# Reading a minibinder's interface with a bacterial ASCH domain

One glutamate stands out at this site: it sits on a strand among phenylalanines, and two arginines of the starting binder converge on it. It belongs to our target, a bacterial ASCH domain-containing protein, which we approach with a 63-residue minibinder.

Target sequence: MPVPEHIAPFWREFIATRTEDPTPRFLEAFFFDDNEPSANELAQLVLAGRKRATAGLLWSFQKAGALVPEPGNLSVVTNFARQPQCVIETTRVDIGPFEEVTAEFASVEGEGDGSLEYWRRAHTAYFGRECQRIGRTPDPRMPVVCERFEVIFRPAPGSDA

Starting binder: MEEILQLSNEEFGERIKTMSREERKELLRFLRERMEMFPPNSRLYNRLKRRYVAVLAVMREQQ

Modelled complex:
Amino acid sequence: MPVPEHIAPFWREFIATRTEDPTPRFLEAFFFDDNEPSANELAQLVLAGRKRATAGLLWSFQKAGALVPEPGNLSVVTNFARQPQCVIETTRVDIGPFEEVTAEFASVEGEGDGSLEYWRRAHTAYFGRECQRIGRTPDPRMPVVCERFEVIFRPAPGSDA
Amino acid sequence: MEEILQLSNEEFGERIKTMSREERKELLRFLRERMEMFPPNSRLYNRLKRRYVAVLAVMREQQ
């Protein structure tokens, strides 16, 4: 299955850096969250090396029939305008209740001040919106997909941001 | 219909080749309804859209 056209030139640049074609490992191209300011900010945090994880709601993956990422999957992070920013490799995935997400994971996710308190507020809001979309009620035991990743490709620095 | 969404992408691709034309039309309506639950171009919207496009491609080839 070919990669999406809006990232195809970027994916070709990535392929050129590899000794073997990485395309069989391609999972998706996506932006974080559900709005332009957040999606753009979170992509910049990944590029800065501050955001190294993301959290999703398992119920949303199930509603969409979307496979949960696995170690070795490659994804393209975009900004809200769908412009590719980097390639990430999934390195670890843990699924567990919202109330059991650790301060360590919140720190790796690196949003806000990196605290568990900030993480809980932000994700209560985000998963609340997701629950409304899929017809679920938020619950402390709702299953969270905790994805850890590494940036393995970004464009050569061509201009100062 | 939820059962078919849980298939891997490869299994899904094979299953839609064996469906009737009317079953594929029903699947397209189902996929579109699910896509509309998510913000346009968001992560899960795009996952569903790829499957929607795959069903359309099979229907064009097996017309």

Every structure here is computed, and every effect on binding is judged by a model's score for the interface, with nothing measured. Edits are always to the binder, and each candidate is made from and compared with the working design, the best so far.

## 1. What do p.Arg34Lys and p.Leu48Lys do together?

The candidate is superior by the score and becomes the working design. In the binder's helix 3, Lys34 keeps the arginine's hydrogen bond to the backbone of target Lys63, sheds the close approach of like charges, and rests on target Ala64. In helix 4, Leu48 only lay against that alanine, whereas Lys48 also hydrogen-bonds to the target backbone at Ala64 and Gly65. Less repulsion or the added bonds could explain the gain.

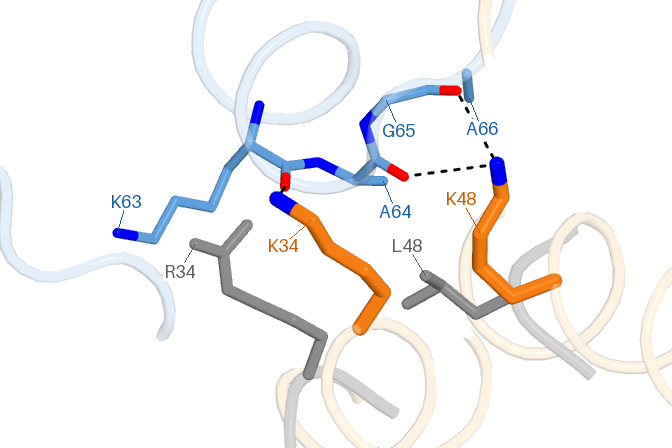
Edits p.Arg34Lys and p.Leu48Lys beside target Lys63 to Ala66, with old side chains gray, new ones orange and target residues blue. Dashes in these pictures mark polar contacts in a single prediction; the text counts only contacts that most of the models share.

## 2. How does the binder take p.Leu5Gln, p.Phe12Gly, p.Met37Arg and p.Arg50Ala?

It is far inferior by the score, and the model cannot place it reliably. The original residues, one in each of the four helices, touched target Gly65, Met1, Lys63 and the N-terminal stretch, respectively. Glycine may loosen helix 2, and Arg37 may repel target Lys63, but no single cause can be picked out.

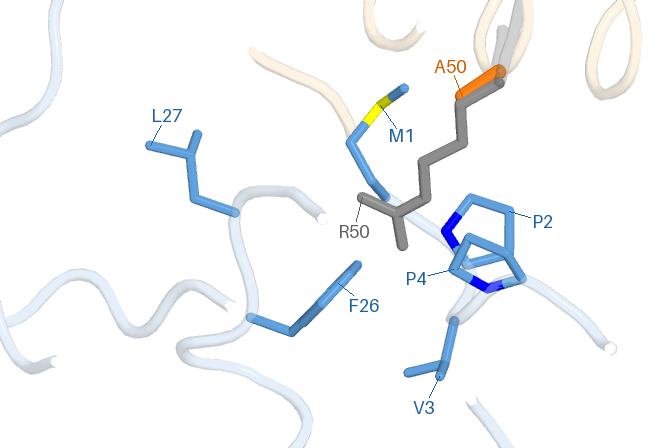
Edit p.Arg50Ala with target Met1 to Pro4, Phe26 and Leu27.

## 3. What about two tyrosines, p.Phe38Tyr and p.Arg50Tyr?

By the score, this pair is greatly inferior. In the binder's loop, Phe38 lay against target Ala64 and Ile134; Tyr38 bonds to the alanine's backbone but leaves the isoleucine. Tyr50 spreads over the target's N-terminus, keeping the arginine's backbone bond to Pro2 and losing those to Met1 and Leu27. A hydroxyl may suit the nonpolar spot at Ile134 poorly, though neither edit is tested alone.

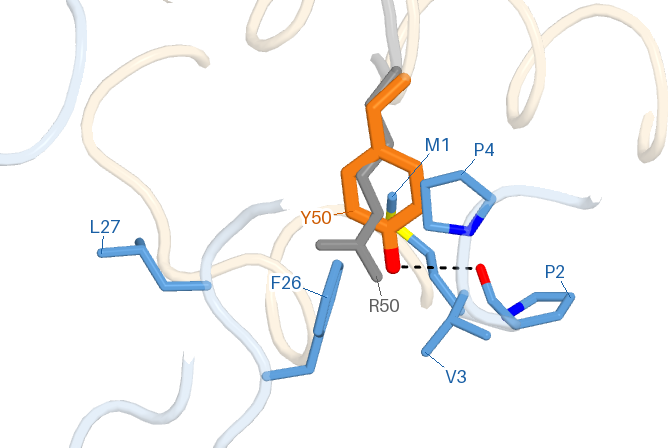
Edit p.Arg50Tyr with target Met1 to Pro4, Phe26 and Leu27.

## 4. Where do p.Met37Gln, p.Ser42Tyr, p.Arg47Lys and p.Lys48Phe lead?

They lead to a candidate far inferior by the score, with no trustworthy binding mode. In helix 4, Arg47 had paired with target Glu28 while bonding to the backbone of target Leu67, a double task that lysine may struggle with. Phenylalanine cannot make Lys48's side-chain hydrogen bonds. The edits facing target Lys63 and Phe31 could also contribute.

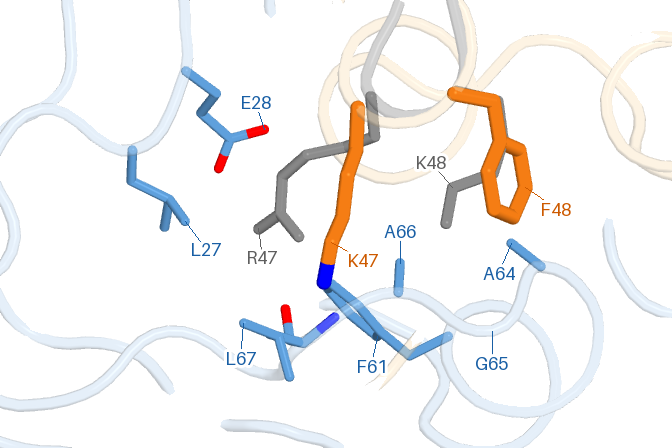
Edits p.Arg47Lys and p.Lys48Phe, laid onto the earlier design's pose, near target Glu28, Ala64, Gly65 and Leu67.

## 5. Does one extra methylene, p.Asn41Gln, matter?

It does: the candidate is inferior by the score. This binder loop residue lies against target Phe31 and Arg82 with either amide, so the contacts leave the loss unexplained.

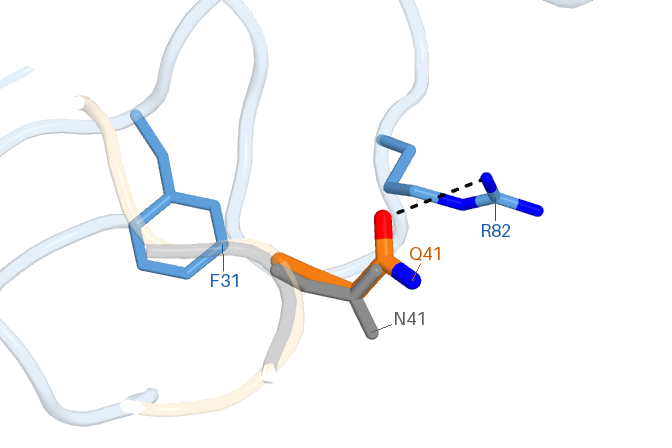
Edit p.Asn41Gln with target Phe31 and Arg82.

## 6. What comes of p.Leu5Ile, p.Asn41Gly, p.Lys48Tyr and p.Arg50Phe?

The score rates the result as much inferior. Ile5 stays on target Gly65, but Gly41 leaves target Arg82 and only grazes Phe31. Tyr48 keeps one of the lysine's two backbone bonds, and Phe50 exchanges all the arginine's hydrogen bonds for broader packing on the target's N-terminus. These losses may add up, or one may dominate.

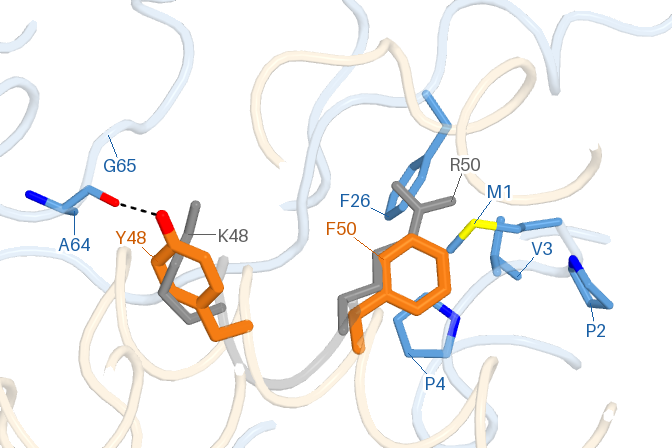
Edits p.Arg50Phe and p.Lys48Tyr with target Met1 to Pro4, Phe26, Ala64 and Gly65.

## 7. What happens with p.Leu5Thr?

The score is essentially unchanged, so Leu5 stays. Both side chains reach from helix 1 to target Gly65. Glycine offers only backbone to lean on, which a smaller, more polar residue apparently does just as well.

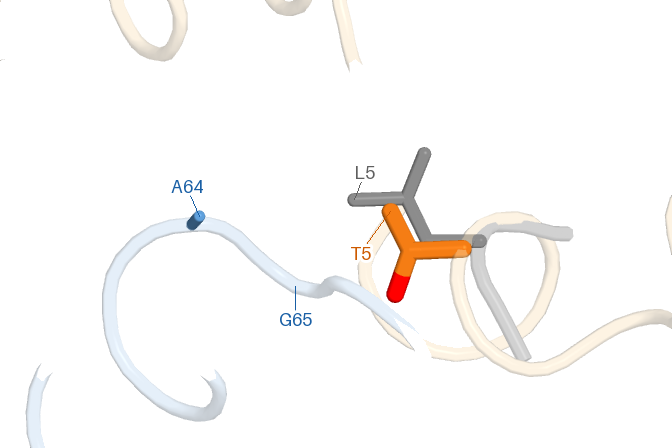
Edit p.Leu5Thr with target Ala64 and Gly65.

## 8. How do p.Asn41Asp and p.Leu44Phe fare?

Together they are far inferior by the score. Asp41 gains a salt bridge to target Arg82 but leaves Phe31. In helix 4, Phe44 keeps the leucine's contacts with target Ser60, Phe61 and Ala64 and adds Ala66. Meanwhile, binder Arg43 loses target Phe30 and its salt bridge to Glu147. The larger ring may displace its neighbor, though the aspartate could also be responsible.

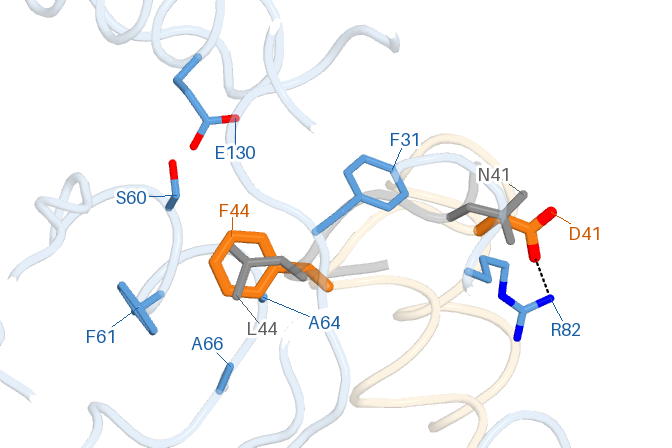
Edits p.Leu44Phe and p.Asn41Asp with target Phe31, Ser60, Phe61, Ala64 and Arg82.

## 9. What follows from p.Phe38Tyr, p.Asn41Val, p.Asn46Leu and p.Arg47Gln?

The candidate is inferior by a wide margin, and its position on the target is uncertain. Neutral Gln47 cannot reproduce the salt bridge to target Glu28, a plausible cost. However, the loop residues facing target Ile134 and Arg82 change too, as does Asn46 near target Ala29, so the cause stays open.

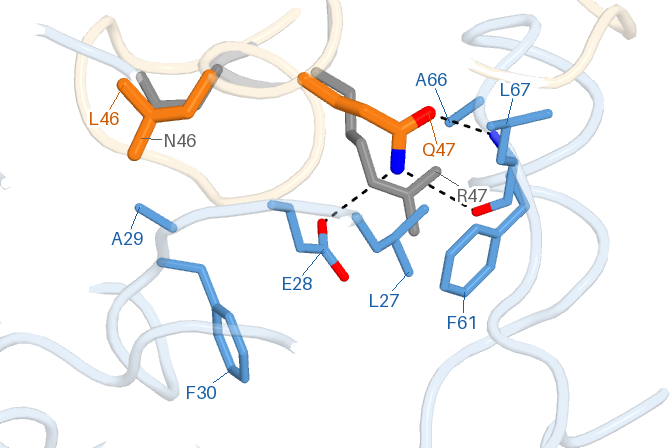
Edits p.Arg47Gln and p.Asn46Leu with target Leu27 to Phe30 and Leu67.

## 10. And p.Lys48Val on its own?

It is about level by the score, and Lys48 is retained. Valine still touches target Ala64 but gives up both backbone hydrogen bonds, while binder Arg47 picks up target Ala66. Those bonds therefore seem dispensable, which hints that position 34 mattered more in the first candidate.

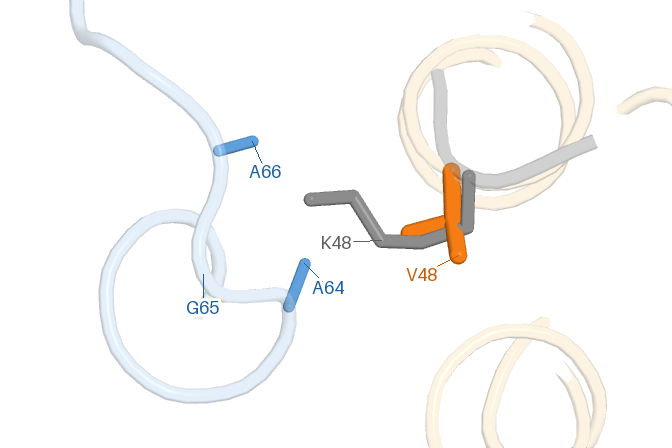
Edit p.Lys48Val with target Ala64, Gly65 and Ala66.

## 11. What does p.Asn46Ser change?

By the score it is superior, and Ser46 joins the working design. Both asparagine and serine merely brush target Ala29 from helix 4, so direct contact explains little. However, binder Lys49 no longer sits close to target Arg82, and the smaller neighbor may let these positive charges separate.

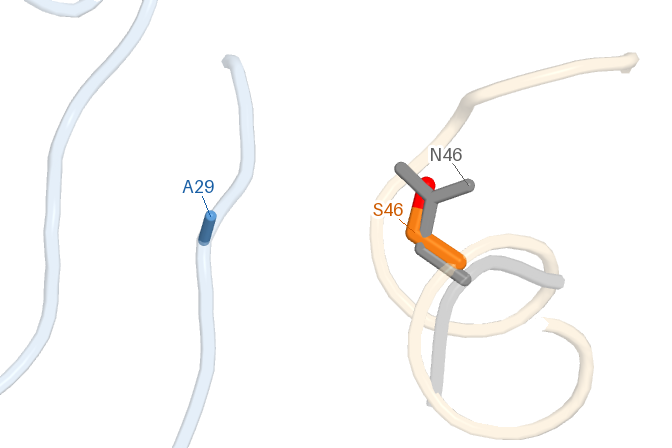
Edit p.Asn46Ser with target Ala29.

## 12. How do p.Leu5Ile, p.Gln6Arg, p.Ser8Pro and p.Asn41Gly combine?

They tie with the working design and are not kept. Ile5 remains on target Gly65, Arg6 bonds to the backbone of target Gln62, and Pro8, like the loop serine it replaces, skims target Leu67. Gly41 trades packing on target Phe31 and Arg82 for a backbone-to-backbone bond with Phe31. Gains and losses may cancel, or all may be small.

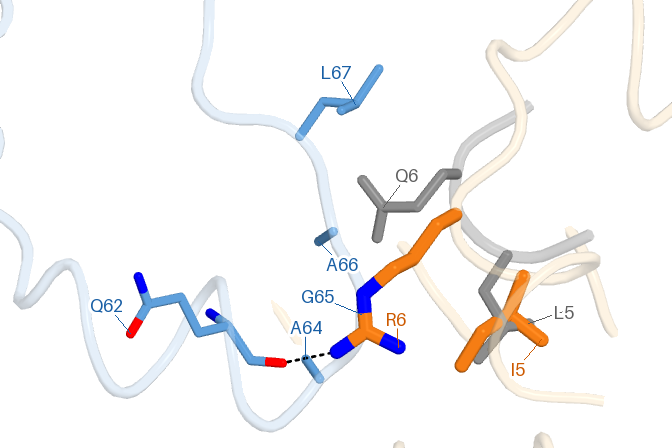
Edits p.Gln6Arg and p.Leu5Ile with target Gln62 and Ala64 to Leu67.

## 13. What is the effect of p.Leu5Glu with p.Lys34Gly?

This candidate is far inferior by the score. Glu5 still meets target Gly65, but Gly34 loses both the bond to target Lys63's backbone and the contact with Ala64. Binder Lys48 also loses its bond to Gly65. Glycine may remove an anchor and weaken helix 3, although the new charge at position 5 cannot be cleared.

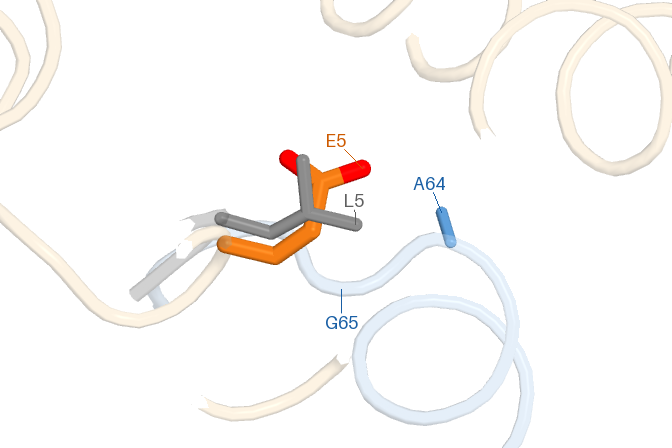
Edit p.Leu5Glu with target Ala64 and Gly65.

## 14. What do we get from p.Leu5Ile, p.Gly13Ala, p.Lys49Glu and p.Arg51Gln?

We get a candidate superior by the score, and all four edits carry forward. Lys49 had no lasting target contact, whereas Glu49 forms a salt bridge with target Arg82, to which binder Asn41 now also hydrogen-bonds. Ala13 settles against target Met1, which the glycine only grazed, and may steady helix 2. Gln51 gives up the arginine's contact with that methionine, and Ile5 stays on target Gly65. The charge pairing is an attractive explanation, but it is not isolated.

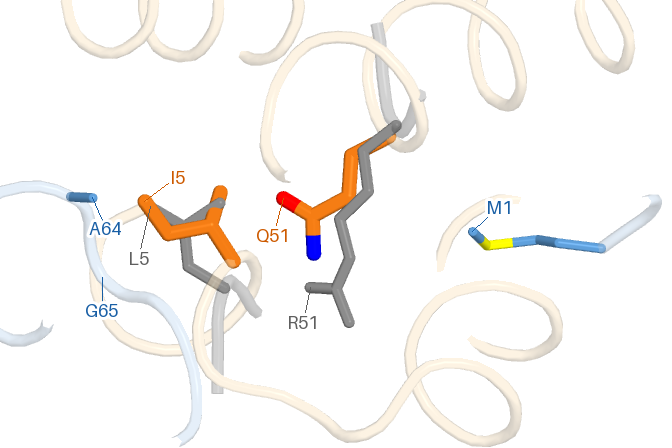
Edits p.Leu5Ile and p.Arg51Gln with target Met1, Ala64 and Gly65.

## 15. What does p.Gln6Arg do alone?

The score hardly moves, and Gln6 remains. Arginine keeps the contact with target Gly65 and adds a hydrogen bond to the backbone of target Gln62. That bond may only repay the cost of desolvating and ordering a long side chain.

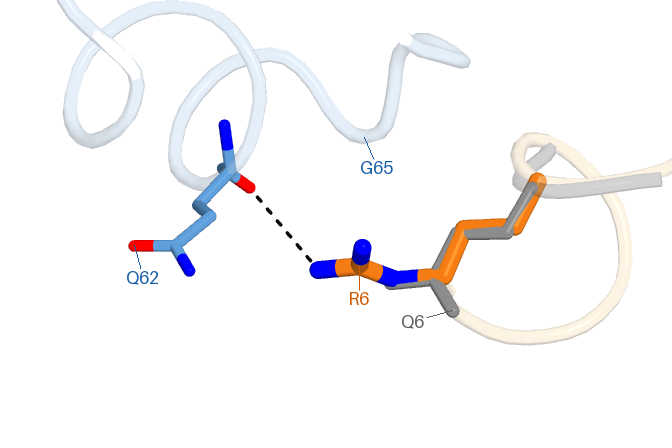
Edit p.Gln6Arg with target Gln62 and Gly65.

## 16. Where do p.Glu2Pro, p.Glu10Gln, p.Arg50Ala and p.Ala54Glu leave us?

They leave us roughly even by the score, so none is adopted. Binder positions 2 and 10 have at most glancing contacts, before and after. Ala50 abandons the arginine's bonds and packing at the target's N-terminus, while position 54 shifts from target Met1 to Pro2. Unless the other edits compensate, Arg50 contributes less than its contacts suggest, perhaps because chain ends tend to be mobile.

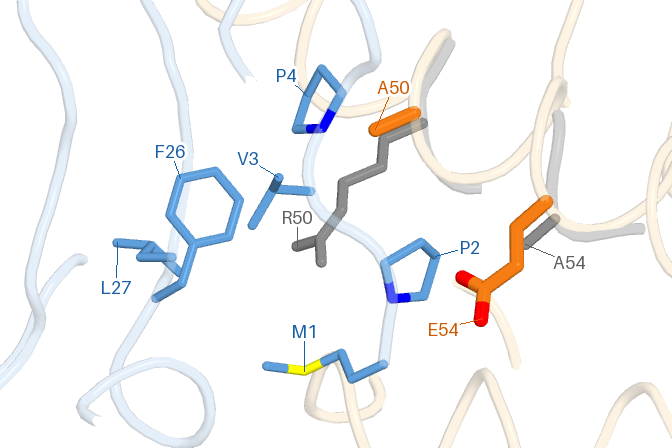
Edits p.Arg50Ala and p.Ala54Glu with target Met1 to Pro4, Phe26 and Leu27.

## 17. What about p.Asn9Tyr with p.Arg50Ile?

The pair is inferior by the score. In helix 2, Asn9 bonded to the target backbone at Phe26 and Leu27; Tyr9 keeps only the contact with Met1. Ile50 touches just target Pro4. Since the previous candidate managed without Arg50, losing the compact amide is the likelier cause, though unproven.

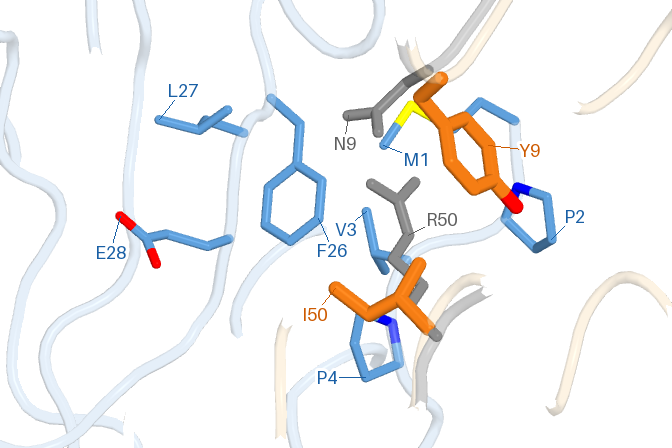
Edits p.Arg50Ile and p.Asn9Tyr with target Met1 to Pro4 and Phe26 to Glu28.

## 18. How does p.Arg50Phe perform by itself?

It is comparable by the score, and Arg50 stays. The ring covers target Met1 to Pro4 and Phe26, without the arginine's two backbone bonds. Nonpolar packing seems an even trade here, which suggests that the sixth candidate's loss involved its other edits.

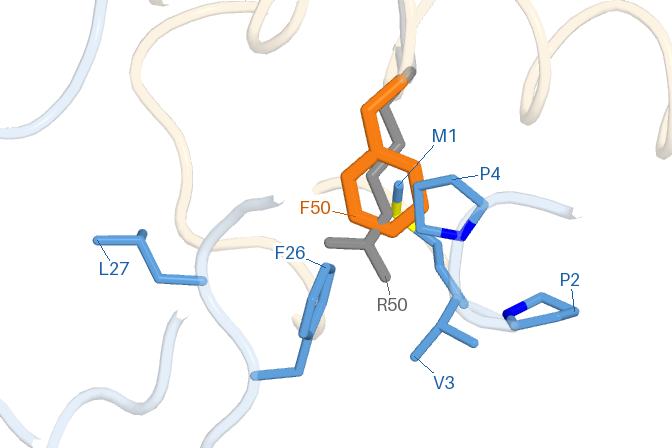
Edit p.Arg50Phe with target Met1 to Pro4, Phe26 and Leu27.

## 19. What results from p.Arg43Leu and p.Arg50Glu?

The score marks this candidate as inferior. Leu43 preserves the arginine's packing on target Glu28 and Phe30 but loses the salt bridges to Glu28 and Glu147. Glu50 retains only target Pro4. Given the tolerance at position 50, the missing bridges probably matter more, although a negative charge there may carry its own cost.

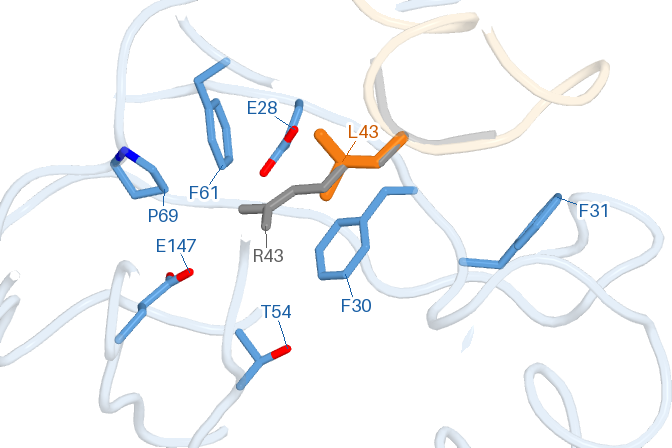
Edit p.Arg43Leu with target Glu28, Phe30 and Glu147.

## What does this target want from a binder?

The best design overall is candidate 14, which carries p.Leu5Ile, p.Gly13Ala, p.Arg34Lys, p.Asn46Ser, p.Leu48Lys, p.Lys49Glu and p.Arg51Gln. It is far superior to the start by the score, and its interface is predicted with confidence.

Final binder: MEEIIQLSNEEFAERIKTMSREERKELLRFLREKMEMFPPNSRLYSRKERQYVAVLAVMREQQ

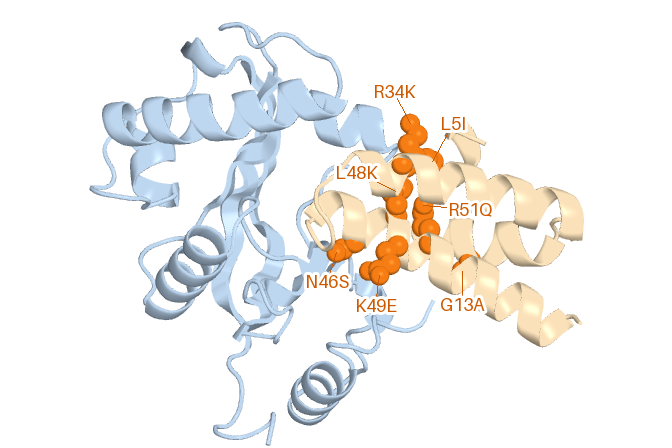
The whole final complex, with the target pale blue, the binder pale orange and side chains that differ from the start as orange spheres.

The predictions favor matched charges along binder helix 4: arginines at 43 and 47 for target Glu28, the first also reaching Glu147, and glutamate at 49 with a small serine at 46 near target Arg82. They favor binder Leu44 and Phe38 on the largely nonpolar surface of target Phe61, Ala64 and Ile134. Binder Lys34 and Asn9 supply hydrogen bonds to the target backbone, and Asn41 is preferred to glutamine. Much of this is inferred from edits made in groups.

Binder positions 5, 6, 48 and 50 each accept some substitution with little predicted effect. The predictions argue against removing the charge at 43 or 47, enlarging 9, 38 or 44, or putting glycine at 12 or 34. An added contact is no guarantee of stronger predicted binding.